Biochemist: How does the starting antibody Fv sit on its target, a circadian clock KaiB family protein from Nocardioides sp.?

Target: MNHDCAIEPGDQAEVSHQFRLFIAGASPRSARARNNLVRVCDDTVPGDYAIEVVDVLDQPDLAEDFSVLATPLVVRVTPLPPRRAVGDFTDLQRLAAAMDLYRLPQEESTT

Starting design: VH: QVQLLQSGAELVRPGSSVKISCKASGYTFTDYLIHWVKQRPGQGLEWIGQILPKNGRTHYNGNFRDKATLTADKSSSTAYMHLSSLTSEDSAVYFCARSAYRRRDFDYWGQGTLVTVSA VL: DIQMTQSPASLSVSVGETVTITCRASENIDDRLIWYQQKQGKSPQLLVYAASNLADGVPSRFSGSGSGTQYSLKINSLQSEDFGSYYCQHFFYSQSTFGAGTKLEIK

Predicted starting complex, target first:
């Protein structure tokens, strides 16, 4: 099933989770990384996230500012502290743990 | 305590539209998803879609994308569903329900709103 | 889309009997399965979340089990208040789908 909720750069929607996904051109690996990140976000924080895709070939200064040494690289910019992970994220549980998504305030404990 | 209170029954004509409300209380409205569910008489439950009241983002069952529009008003803690171009197939009870992010179970439900589409 | 097949569609049983209702998914849903009870004329009520966890206030005669693509709800020693309809629900990403339901009637 296709997920249609990746948010374009510059989206001003109120979200708690902001990510930058650094890629190096279009590739199957870049596509998998994007799709897997969307999948994890939809599974854990549906609607409460934004992903900015940054192609390091188009924006080398931004890649330099974030110390991008390998792609694909995801950075959770917010909430602080930042989190980083490299790869195409085929292990979704590992990606969720690296992004600290499953430790958000637990709604089922609220009554 | 958590409560979802829906607007009352509607009797409407084919081709018209209806807007159903779901007023939330007893919790932080913007922290939970609100879902809408259709149940035709004698039939099962059908998920329509969800909205995150914090930012108004929605996701729909594809069967309802051209039928239902979900909105939320943070200031009144109220979610709304607008149903357009009504036909007899839209006659049903409609429920709102709340879910938390991780578990995604619908732990609190509204009482339901009966919509009857009659010529 | 993930298809859910819930069975049986209806079941006629007596108080005191043990009942098993099943849901089968078209692909692995990794315990993303929820069970609800709906009594006639009422809203659904949560029974089980994450395939096997009983919701607060649900009697211990209810249990959920399964993994992967096959899940079950079991009701031991059925009580008169247990008659009604039962629905499984899966969620996956930003989507949710209900099973077709099982109507549990007194014999």
């Amino acid at each position: 099933m296709n997920h249609d909720c990746a948010i374009e750069p510059g989206d001003q929607a109120e979200v708690s989770h902001q990510f930058r996904l650094f890629i190096a051109g279009a590739s199957p690996r870049s596509a998998r990384a994007r799709n897997n990140l969307v999948r994890v976000c939809d599974d854990t924080v549906p609607g409460d996230y934004a992903i900015e895709v940054v192609d390091v070939l188009d924006q080398p200064d931004l890649a330099e500012d974030f110390s991008v040494l390998a792609t694909p690289l995801v950075v959770r910019v917010t909430p602080l502290p930042p989190r980083r992970a490299v790869g195409d994220f085929t292990d979704l549980q590992r990606l969720a743990a690296a992004m600290d998504l499953y430790r958000l305030p637990q709604e089922e404990s609220t009554t | 305590q958590v409560q979802l209170l829906q607007s009352g029954a509607e009797l409407v004509r084919p081709g018209s539209s209806v807007k159903i409300s779901c007023k939330a209380s007893g919790y932080t409205f913007t922290d939970y998803l609100i879902h809408w569910v259709k149940q035709r008489p004698g039939q099962g439950l059908e998920w329509i879609g969800q909205i995150l009241p914090k930012n108004g983002r929605t996701h729909y069952n594809g069967n309802f994308r051209d039928k239902a529009t979900l909105t939320a008003d943070k200031s009144s803690s109220t979610a709304y569903m607008h149903l357009s171009s009504l036909t007899s197939e839209d006659s049903a009870v409609y429920f709102c329900a709340r879910s938390a992010y991780r578990r995604r179970d619908f732990d609190y439900w509204g009482q339901g709103t009966l919509v009857t589409v009659s010529a | 889309d993930i298809q859910m097949t819930q069975s049986p569609a209806s079941l006629s049983v007596s108080v005191g009997e043990t009942v098993t209702i099943t849901c089968r998914a078209s692909e692995n849903i990794d315990d993303r399965l929820i069970w609800y009870q709906q009594k006639q004329g009422k809203s659904p009520q949560l029974l089980v979340y994450a395939a096997s966890n009983l919701a607060d206030g649900v009697p211990s005669r209810f249990s959920g089990s399964g993994s992967g693509t096959q899940y079950s709800l079991k009701i031991n020693s059925l009580q008169s208040e247990d008659f009604g309809s039962y629905y499984c629900q899966h969620f996956f990403y930003s989507q949710s789908t209900f099973g077709a339901g099982t109507k549990l009637e007194i014999k």

Structural biologist: Every structure and binding effect here comes from computation, not experiment. Numbering runs sequentially along each chain; binder residues are marked VH or VL, and unmarked ones are the target's.

VH Leu52, Lys54, Asn55, Arg57 and Tyr101 gather around the target loop from Val45 to Asp48. On the adjoining helix, VL Arg32 pairs with Asp43 and VL Tyr93 rests against Arg39.

Biochemist: VH Asn55 hydrogen-bonds to the Glu14 and Gly47 backbones, VH Tyr101 to Asp48, and VL Arg32 has that salt bridge. If we make VH N55Y+Y101N + VL R32Y, do we lose affinity?

Structural biologist: Yes, predicted affinity falls. No reliable pose emerges, so lost polar contacts are only a plausible cause.

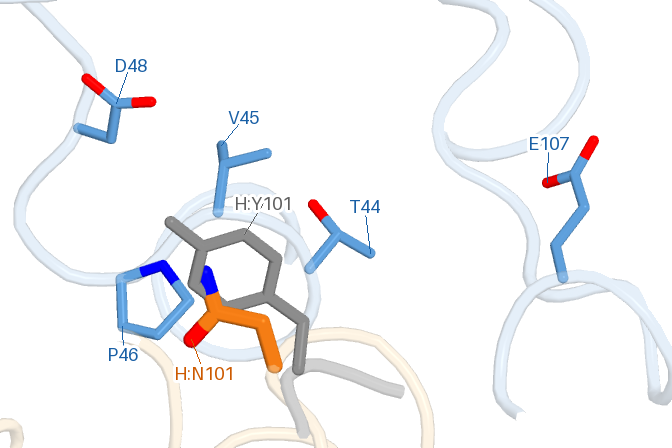
VH Y101N near Val45, Pro46 and Asp48, with the old side chain gray, the new one orange and target residues blue. Each close-up shows one of several predicted models, with close polar atoms joined by dashes; the discussion ignores those that don't recur across predictions.

Biochemist: Describe VH Y32F+Y101F + VL S94R. Besides changing VH Tyr101, it replaces VH Tyr32 and VL Ser94, which graze Thr110 and Asp42.

Structural biologist: Decline, as modelled. The candidate's placement is uncertain. Phenylalanine lacks a hydroxyl to offer Asp48, which may contribute.

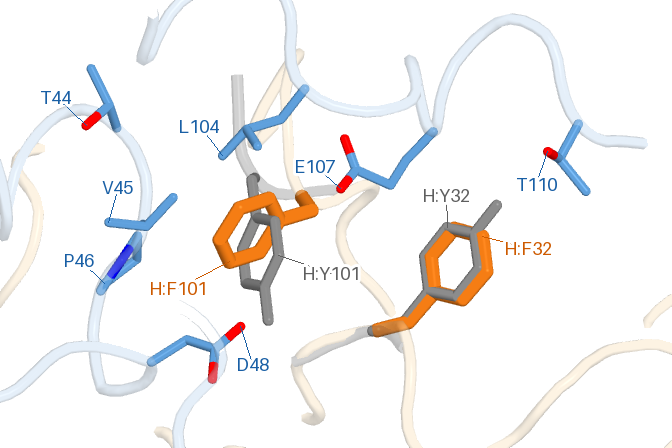
VH Y101F+Y32F laid onto the earlier pose, with Asp48, Glu107 and Thr110.

Biochemist: VL Tyr49 has no stable contact, and VL Phe91 only brushes Asp43. Before I order VL Y49D+F91W, does it hurt binding?

Structural biologist: No, it is predicted to help, and this becomes the current lead. Neither new residue makes a steady contact, so the benefit may be indirect. The pose shifts: VH Arg102 bonds to the Asp100 backbone, and VH Arg103 to those of Leu104 and Pro105. Losses include the salt bridge from VH Lys74 to Glu14.

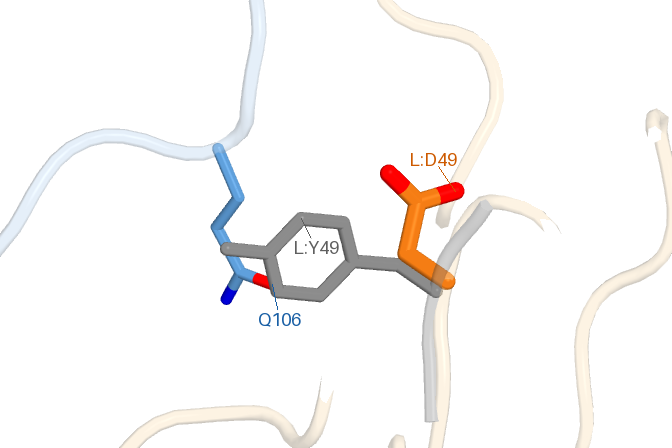
VL Y49D near Gln106, with the old binder laid onto the new pose.

Biochemist: VH Leu52 lies against Gly47 and Asp48, VH Arg104 bonds to the Asp42 backbone, and VL Asp49 has no partner. Following VH L52F+R104H + VL D49E, how does the binder compare with the current lead?

Structural biologist: It is predicted to bind far worse, with no dependable pose. Phenylalanine may crowd the loop, and histidine may not reach Asp42.

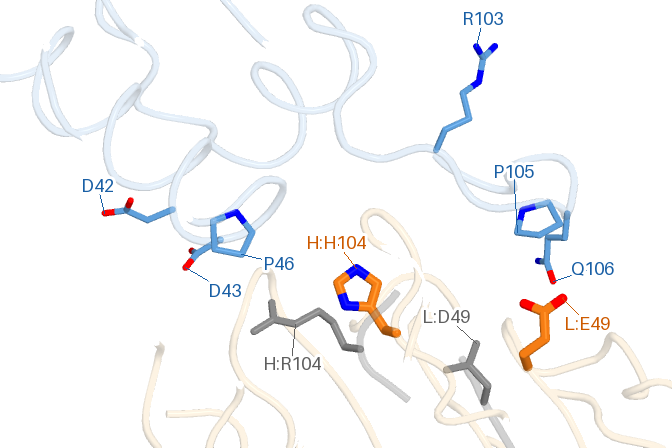
VH R104H + VL D49E with Asp42, Asp43 and target Arg103.

Biochemist: VH Tyr101 bonds to Asp48, VH Arg102 to the Asp100 and Tyr102 backbones, and VL Tyr93 touches Arg39, Asp43 and Leu92. Would VH Y101F+R102E + VL Y93H make the binder better?

Structural biologist: Probably not; it looks far worse, and its contacts are unresolved. One suspect is glutamate, which cannot donate arginine's hydrogen bonds to backbone carbonyls.

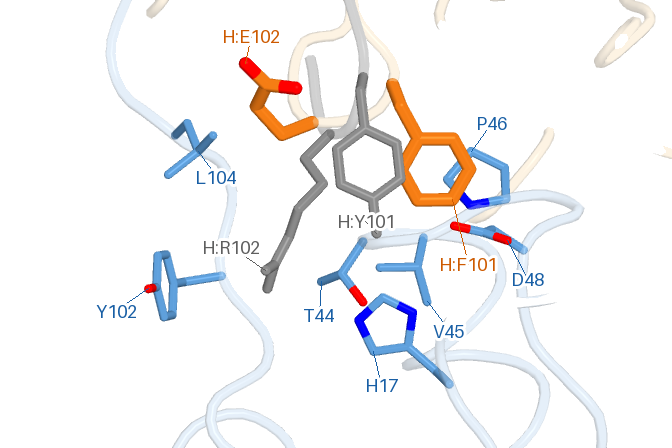
VH R102E+Y101F on the earlier pose, with Val45, Asp48 and Tyr102.

Biochemist: VH His59 skims Asp42 and Gly47, while VH Arg104 sits near a like charge, target Arg103. Does VH H59N+R104E cost affinity?

Structural biologist: Yes, computed affinity falls, and no clear pose remains. Reversing the charge might relieve repulsion, but probably sacrifices the Asp42 backbone bond and puts an acid beside Asp42 and Asp43.

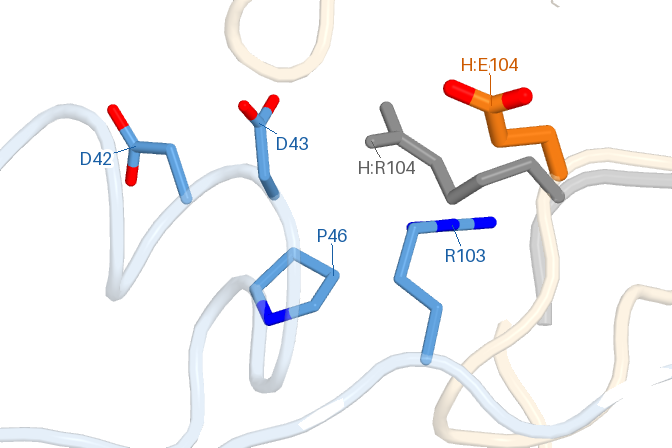
VH R104E with Asp42, Asp43 and target Arg103.

Biochemist: VH Lys54 pairs with Asp48, VH Arg57 with Asp11, and VL Ala55 grazes Gln106. A verdict on VH K54D+R57F + VL A55S?

Structural biologist: Decline, and a large predicted one. I can't place this candidate, but it removes two positive partners for target acids and probably sets aspartate against Asp48.

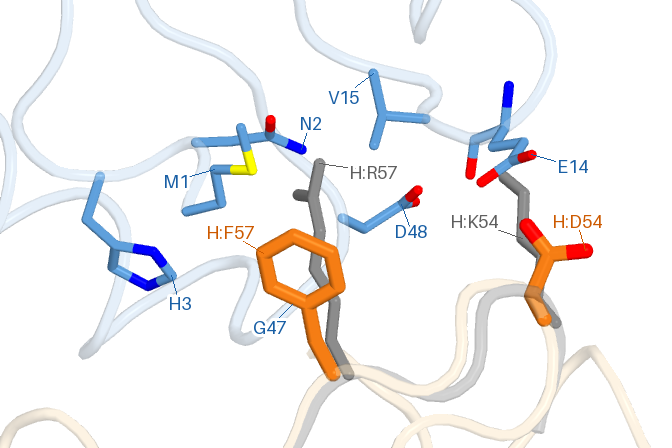
VH R57F+K54D on the earlier pose, with Glu14, Gly47 and Asp48.

Biochemist: VH Asn55 holds the Glu14 and Gly47 backbones, VH Arg103 those of Leu104 and Pro105, and VL Trp91 nothing steadily. Before VH N55V+R103Y + VL W91D goes on the order sheet, does it hurt?

Structural biologist: Yes, modelled binding suffers badly. Without a trustworthy pose, I can only suspect lost backbone bonds; valine's side chain cannot make any.

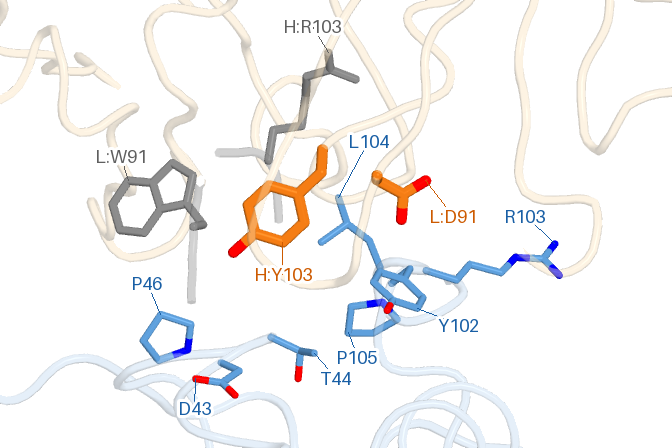
VH R103Y + VL W91D with Asp43, Leu104 and Pro105.

Biochemist: VH Leu52 covers Gly47 and Asp48, while VH Lys54 and VL Arg32 pair with Asp48 and Asp43. How does VH L52M+K54N + VL R32G compare with the current lead?

Structural biologist: Its expected binding is much worse. The geometry is unsettled, though giving up two salt bridges is a likely cost.

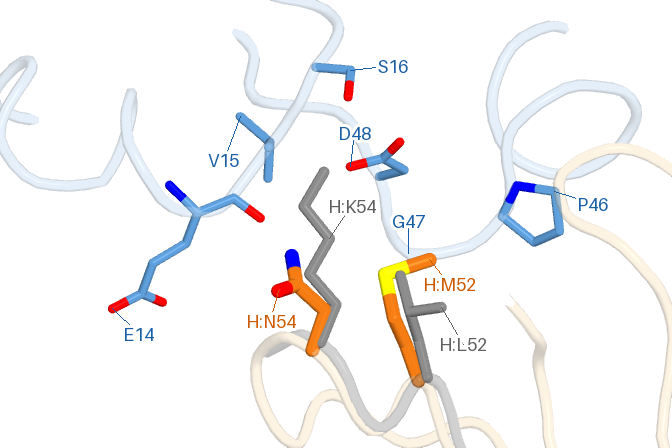
VH L52M+K54N on the earlier pose, with Ser16, Gly47 and Asp48.

Biochemist: VH Tyr101 still bonds to Asp48, VL Asp30 has no steady partner, and VL Ala55 just reaches Gln106. Would VH Y101V + VL D30S+A55M improve the binder?

Structural biologist: Probably, yes; the prediction makes it the current lead. VH Val101 loses the hydrogen bond but nestles against Val45 and Asp48, VL Met55 lies along Gln106, and VL Ser30 brushes Gln93. Elsewhere, VH Asp105 gains a salt bridge to target Arg103 and VL Trp91 bonds to Asp43, while VH Arg103 loses its Pro105 bond. A closer fit may explain the gain, but no single replacement can take credit.

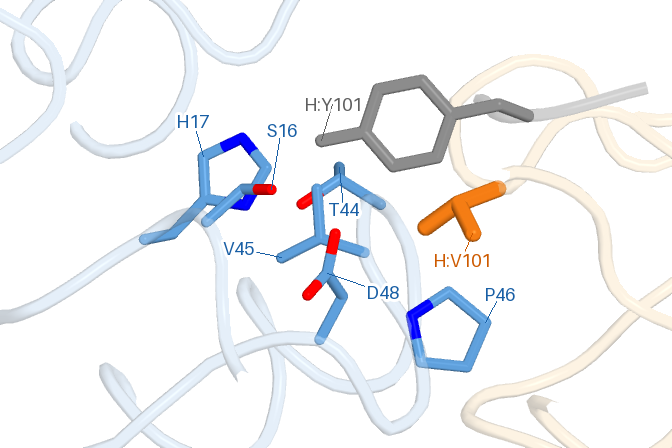
VH Y101V with Val45, Pro46 and Asp48.

Biochemist: VH Arg57 now engages Asp11 and the Ala6, Gly47 and Tyr49 backbones; VH Leu33 and VL Ser30 skim Pro46 and Gln93. If we make VH L33I+R57G + VL S30L, do we lose affinity?

Structural biologist: Yes, predicted affinity falls sharply, leaving no convincing pose. Glycine cannot reproduce the arginine's network, probably the largest loss.

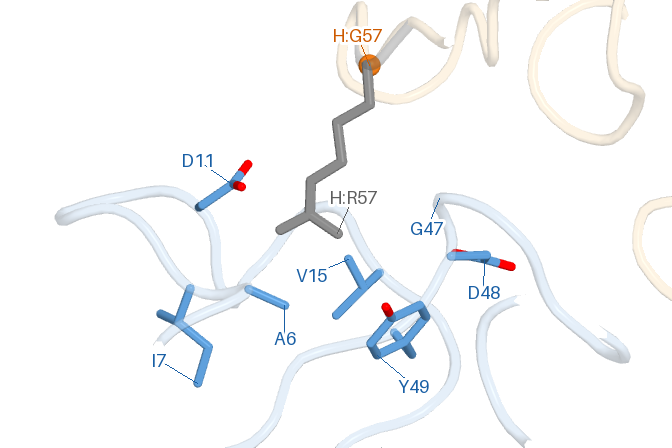
VH R57G on the earlier pose, with Asp11, Gly47 and Tyr49.

Biochemist: VH Arg102 bonds to the Asp100, Tyr102 and Leu104 backbones, and VL Asp49 now pairs with target Arg103. Your word for VH R102H + VL D49Y?

Structural biologist: Decline, predicted to be steep. The histidine merely grazes Thr44, Val45 and Gln106, and the tyrosine finds no stable contact. VH His59 gains packing against Pro46, but VH Arg103 loses its Leu104 bond. Together the replacements seem to loosen the hold on the target's C-terminal stretch.

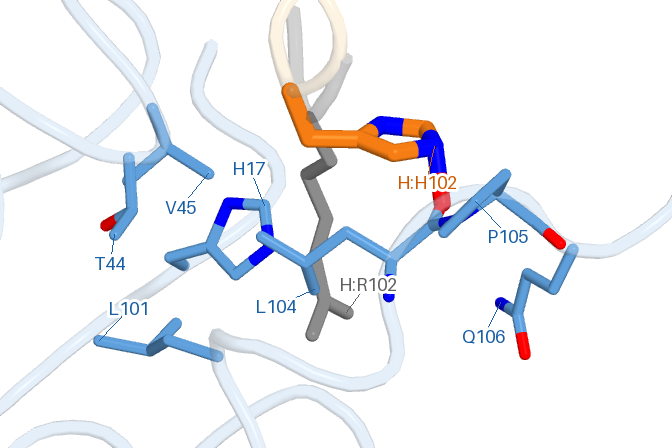
VH R102H with Val45, Leu101 and Leu104.

Biochemist: VH Leu33 skims Pro46, VL Asp49 has that salt bridge, and VL Tyr93 bonds to Arg39. Before I order VH L33F + VL D49Y+Y93E, does it harm binding?

Structural biologist: Yes, computed binding suffers greatly. Glutamate could in principle pair with Arg39, but no reliable structure supports that. Losing the salt bridge and aromatic packing may both matter.

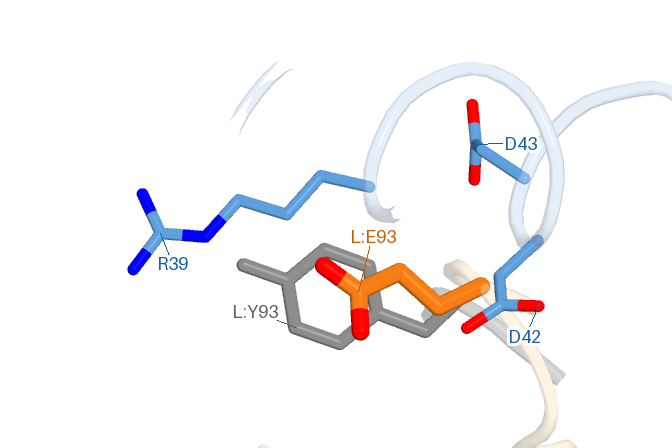
VL Y93E on the earlier pose, with Arg39, Asp42 and Asp43.

Biochemist: VH Tyr32 bonds to Glu107, VH Val101 touches Val45 and Asp48, and VH Arg103 lies along target Arg103 through Gln106. Following VH Y32K+V101Q+R103Y, how does binding compare?

Structural biologist: It is modelled as far worse than the current lead's. Three contact sites change at once, and the uncertain pose leaves the cause open.

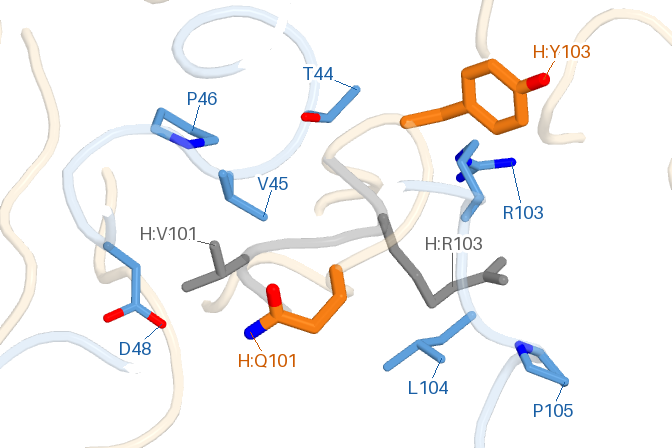
VH R103Y+V101Q on the earlier pose, with Val45, Asp48 and Pro105.

Biochemist: VH Phe106 and VL Gln95 lack steady contacts, and VL Ala50 hardly reaches target Arg103. Would VH F106L + VL A50P+Q95L make the binder better?

Structural biologist: Probably, yes; it is predicted to improve and becomes the current lead. VL Pro50 presses against target Arg103, while neither leucine makes a lasting contact. VH His59 and VL Ser94 settle against Pro46 and Asp42, though VL Tyr93 loses its Arg39 hydrogen bond. Proline's ring may offer more packing surface, but indirect effects from the leucines remain possible.

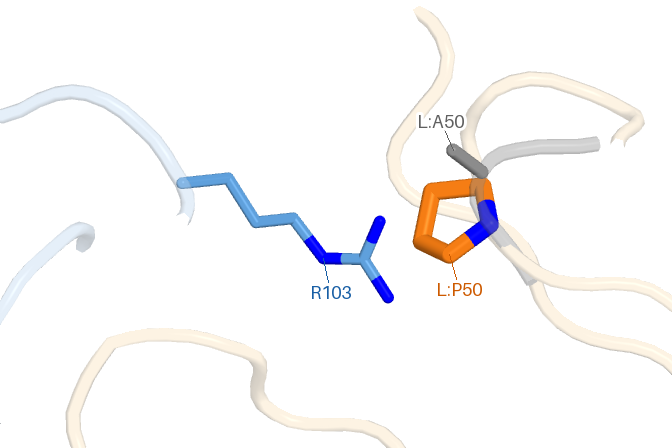
VL A50P beside target Arg103.

Biochemist: VH Leu52 covers Gly47 and Asp48, VH Arg57 bonds to the Gly47 and Tyr49 backbones, and VL Arg32 pairs with Asp43. With VH L52H+R57I + VL R32K, do we lose affinity?

Structural biologist: Yes, expected affinity drops steeply, and the placement is unclear. Lysine keeps the charge, but isoleucine's side chain cannot hydrogen-bond, and histidine may fit the loop poorly.

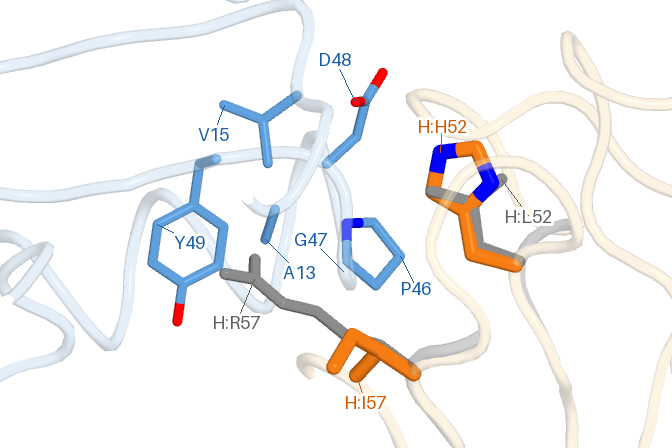
VH R57I+L52H on the earlier pose, with Gly47, Asp48 and Tyr49.

Biochemist: VH Val101 and VH Arg102 both touch Val45, and the arginine holds the Asp100, Tyr102 and Leu104 backbones. Describe VH V101W+R102L.

Structural biologist: Decline, a large one by prediction. No firm pose shows why, but tryptophan may be too bulky, and leucine lacks arginine's side-chain donors.

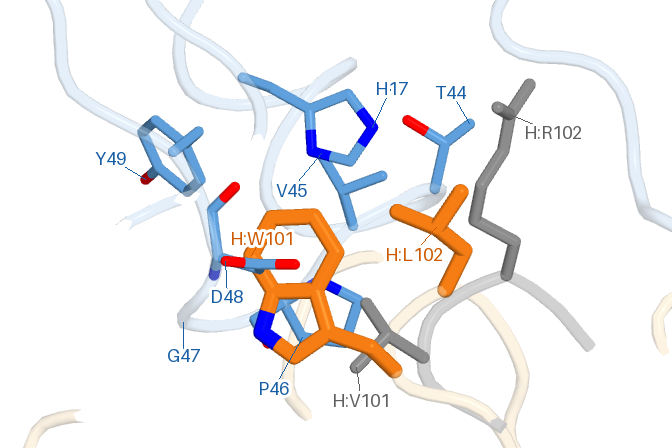
VH R102L+V101W on the earlier pose, with His17, Val45 and Asp48.

Biochemist: Which design comes out best overall?

Structural biologist: The current lead, carrying VH Y101V+F106L + VL D30S+Y49D+A50P+A55M+F91W+Q95L. It is predicted to bind far better than the start, with a confidently modelled interface.

Final design: VH: QVQLLQSGAELVRPGSSVKISCKASGYTFTDYLIHWVKQRPGQGLEWIGQILPKNGRTHYNGNFRDKATLTADKSSSTAYMHLSSLTSEDSAVYFCARSAVRRRDLDYWGQGTLVTVSA VL: DIQMTQSPASLSVSVGETVTITCRASENISDRLIWYQQKQGKSPQLLVDPASNLMDGVPSRFSGSGSGTQYSLKINSLQSEDFGSYYCQHWFYSLSTFGAGTKLEIK

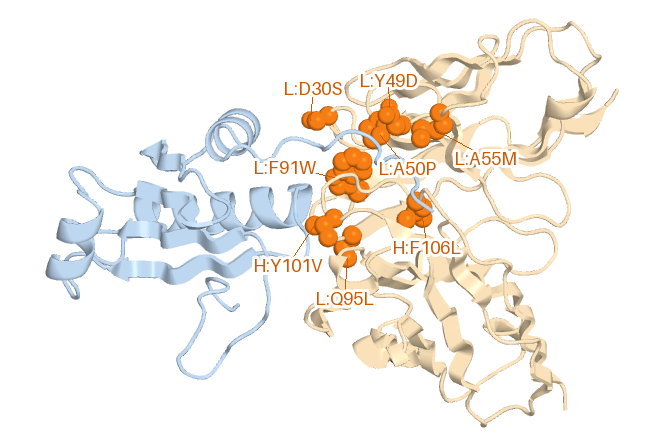
The final complex, with the target pale blue, the binder pale orange and side chains that differ from the start as orange spheres.

Biochemist: So what does this target want from a binder?

Structural biologist: Replacements always come in groups here, so individual preferences are inferences. The predictions favor positive charges and hydrogen-bond donors facing its acids and exposed backbone: VH Lys54 at Asp48, VL Arg32 and VL Trp91 at Asp43, VH Asn55 and VH Arg57 around Gly47, and VH Arg104 at Asp42. Against the Val45 to Asp48 loop, they favor modest aliphatic side chains, VH Leu52 and VH Val101.

Along the C-terminal stretch, they favor VH Arg102 and VH Arg103 holding the backbone, with VL Met55 against Gln106. Acids suit target Arg103, which pairs with VH Asp105 and VL Asp49 and rests on VL Pro50.

They disfavor candidates that strip out the interface arginines, add acids beside Asp42, Asp43 or Asp48, or put larger rings against the central loop.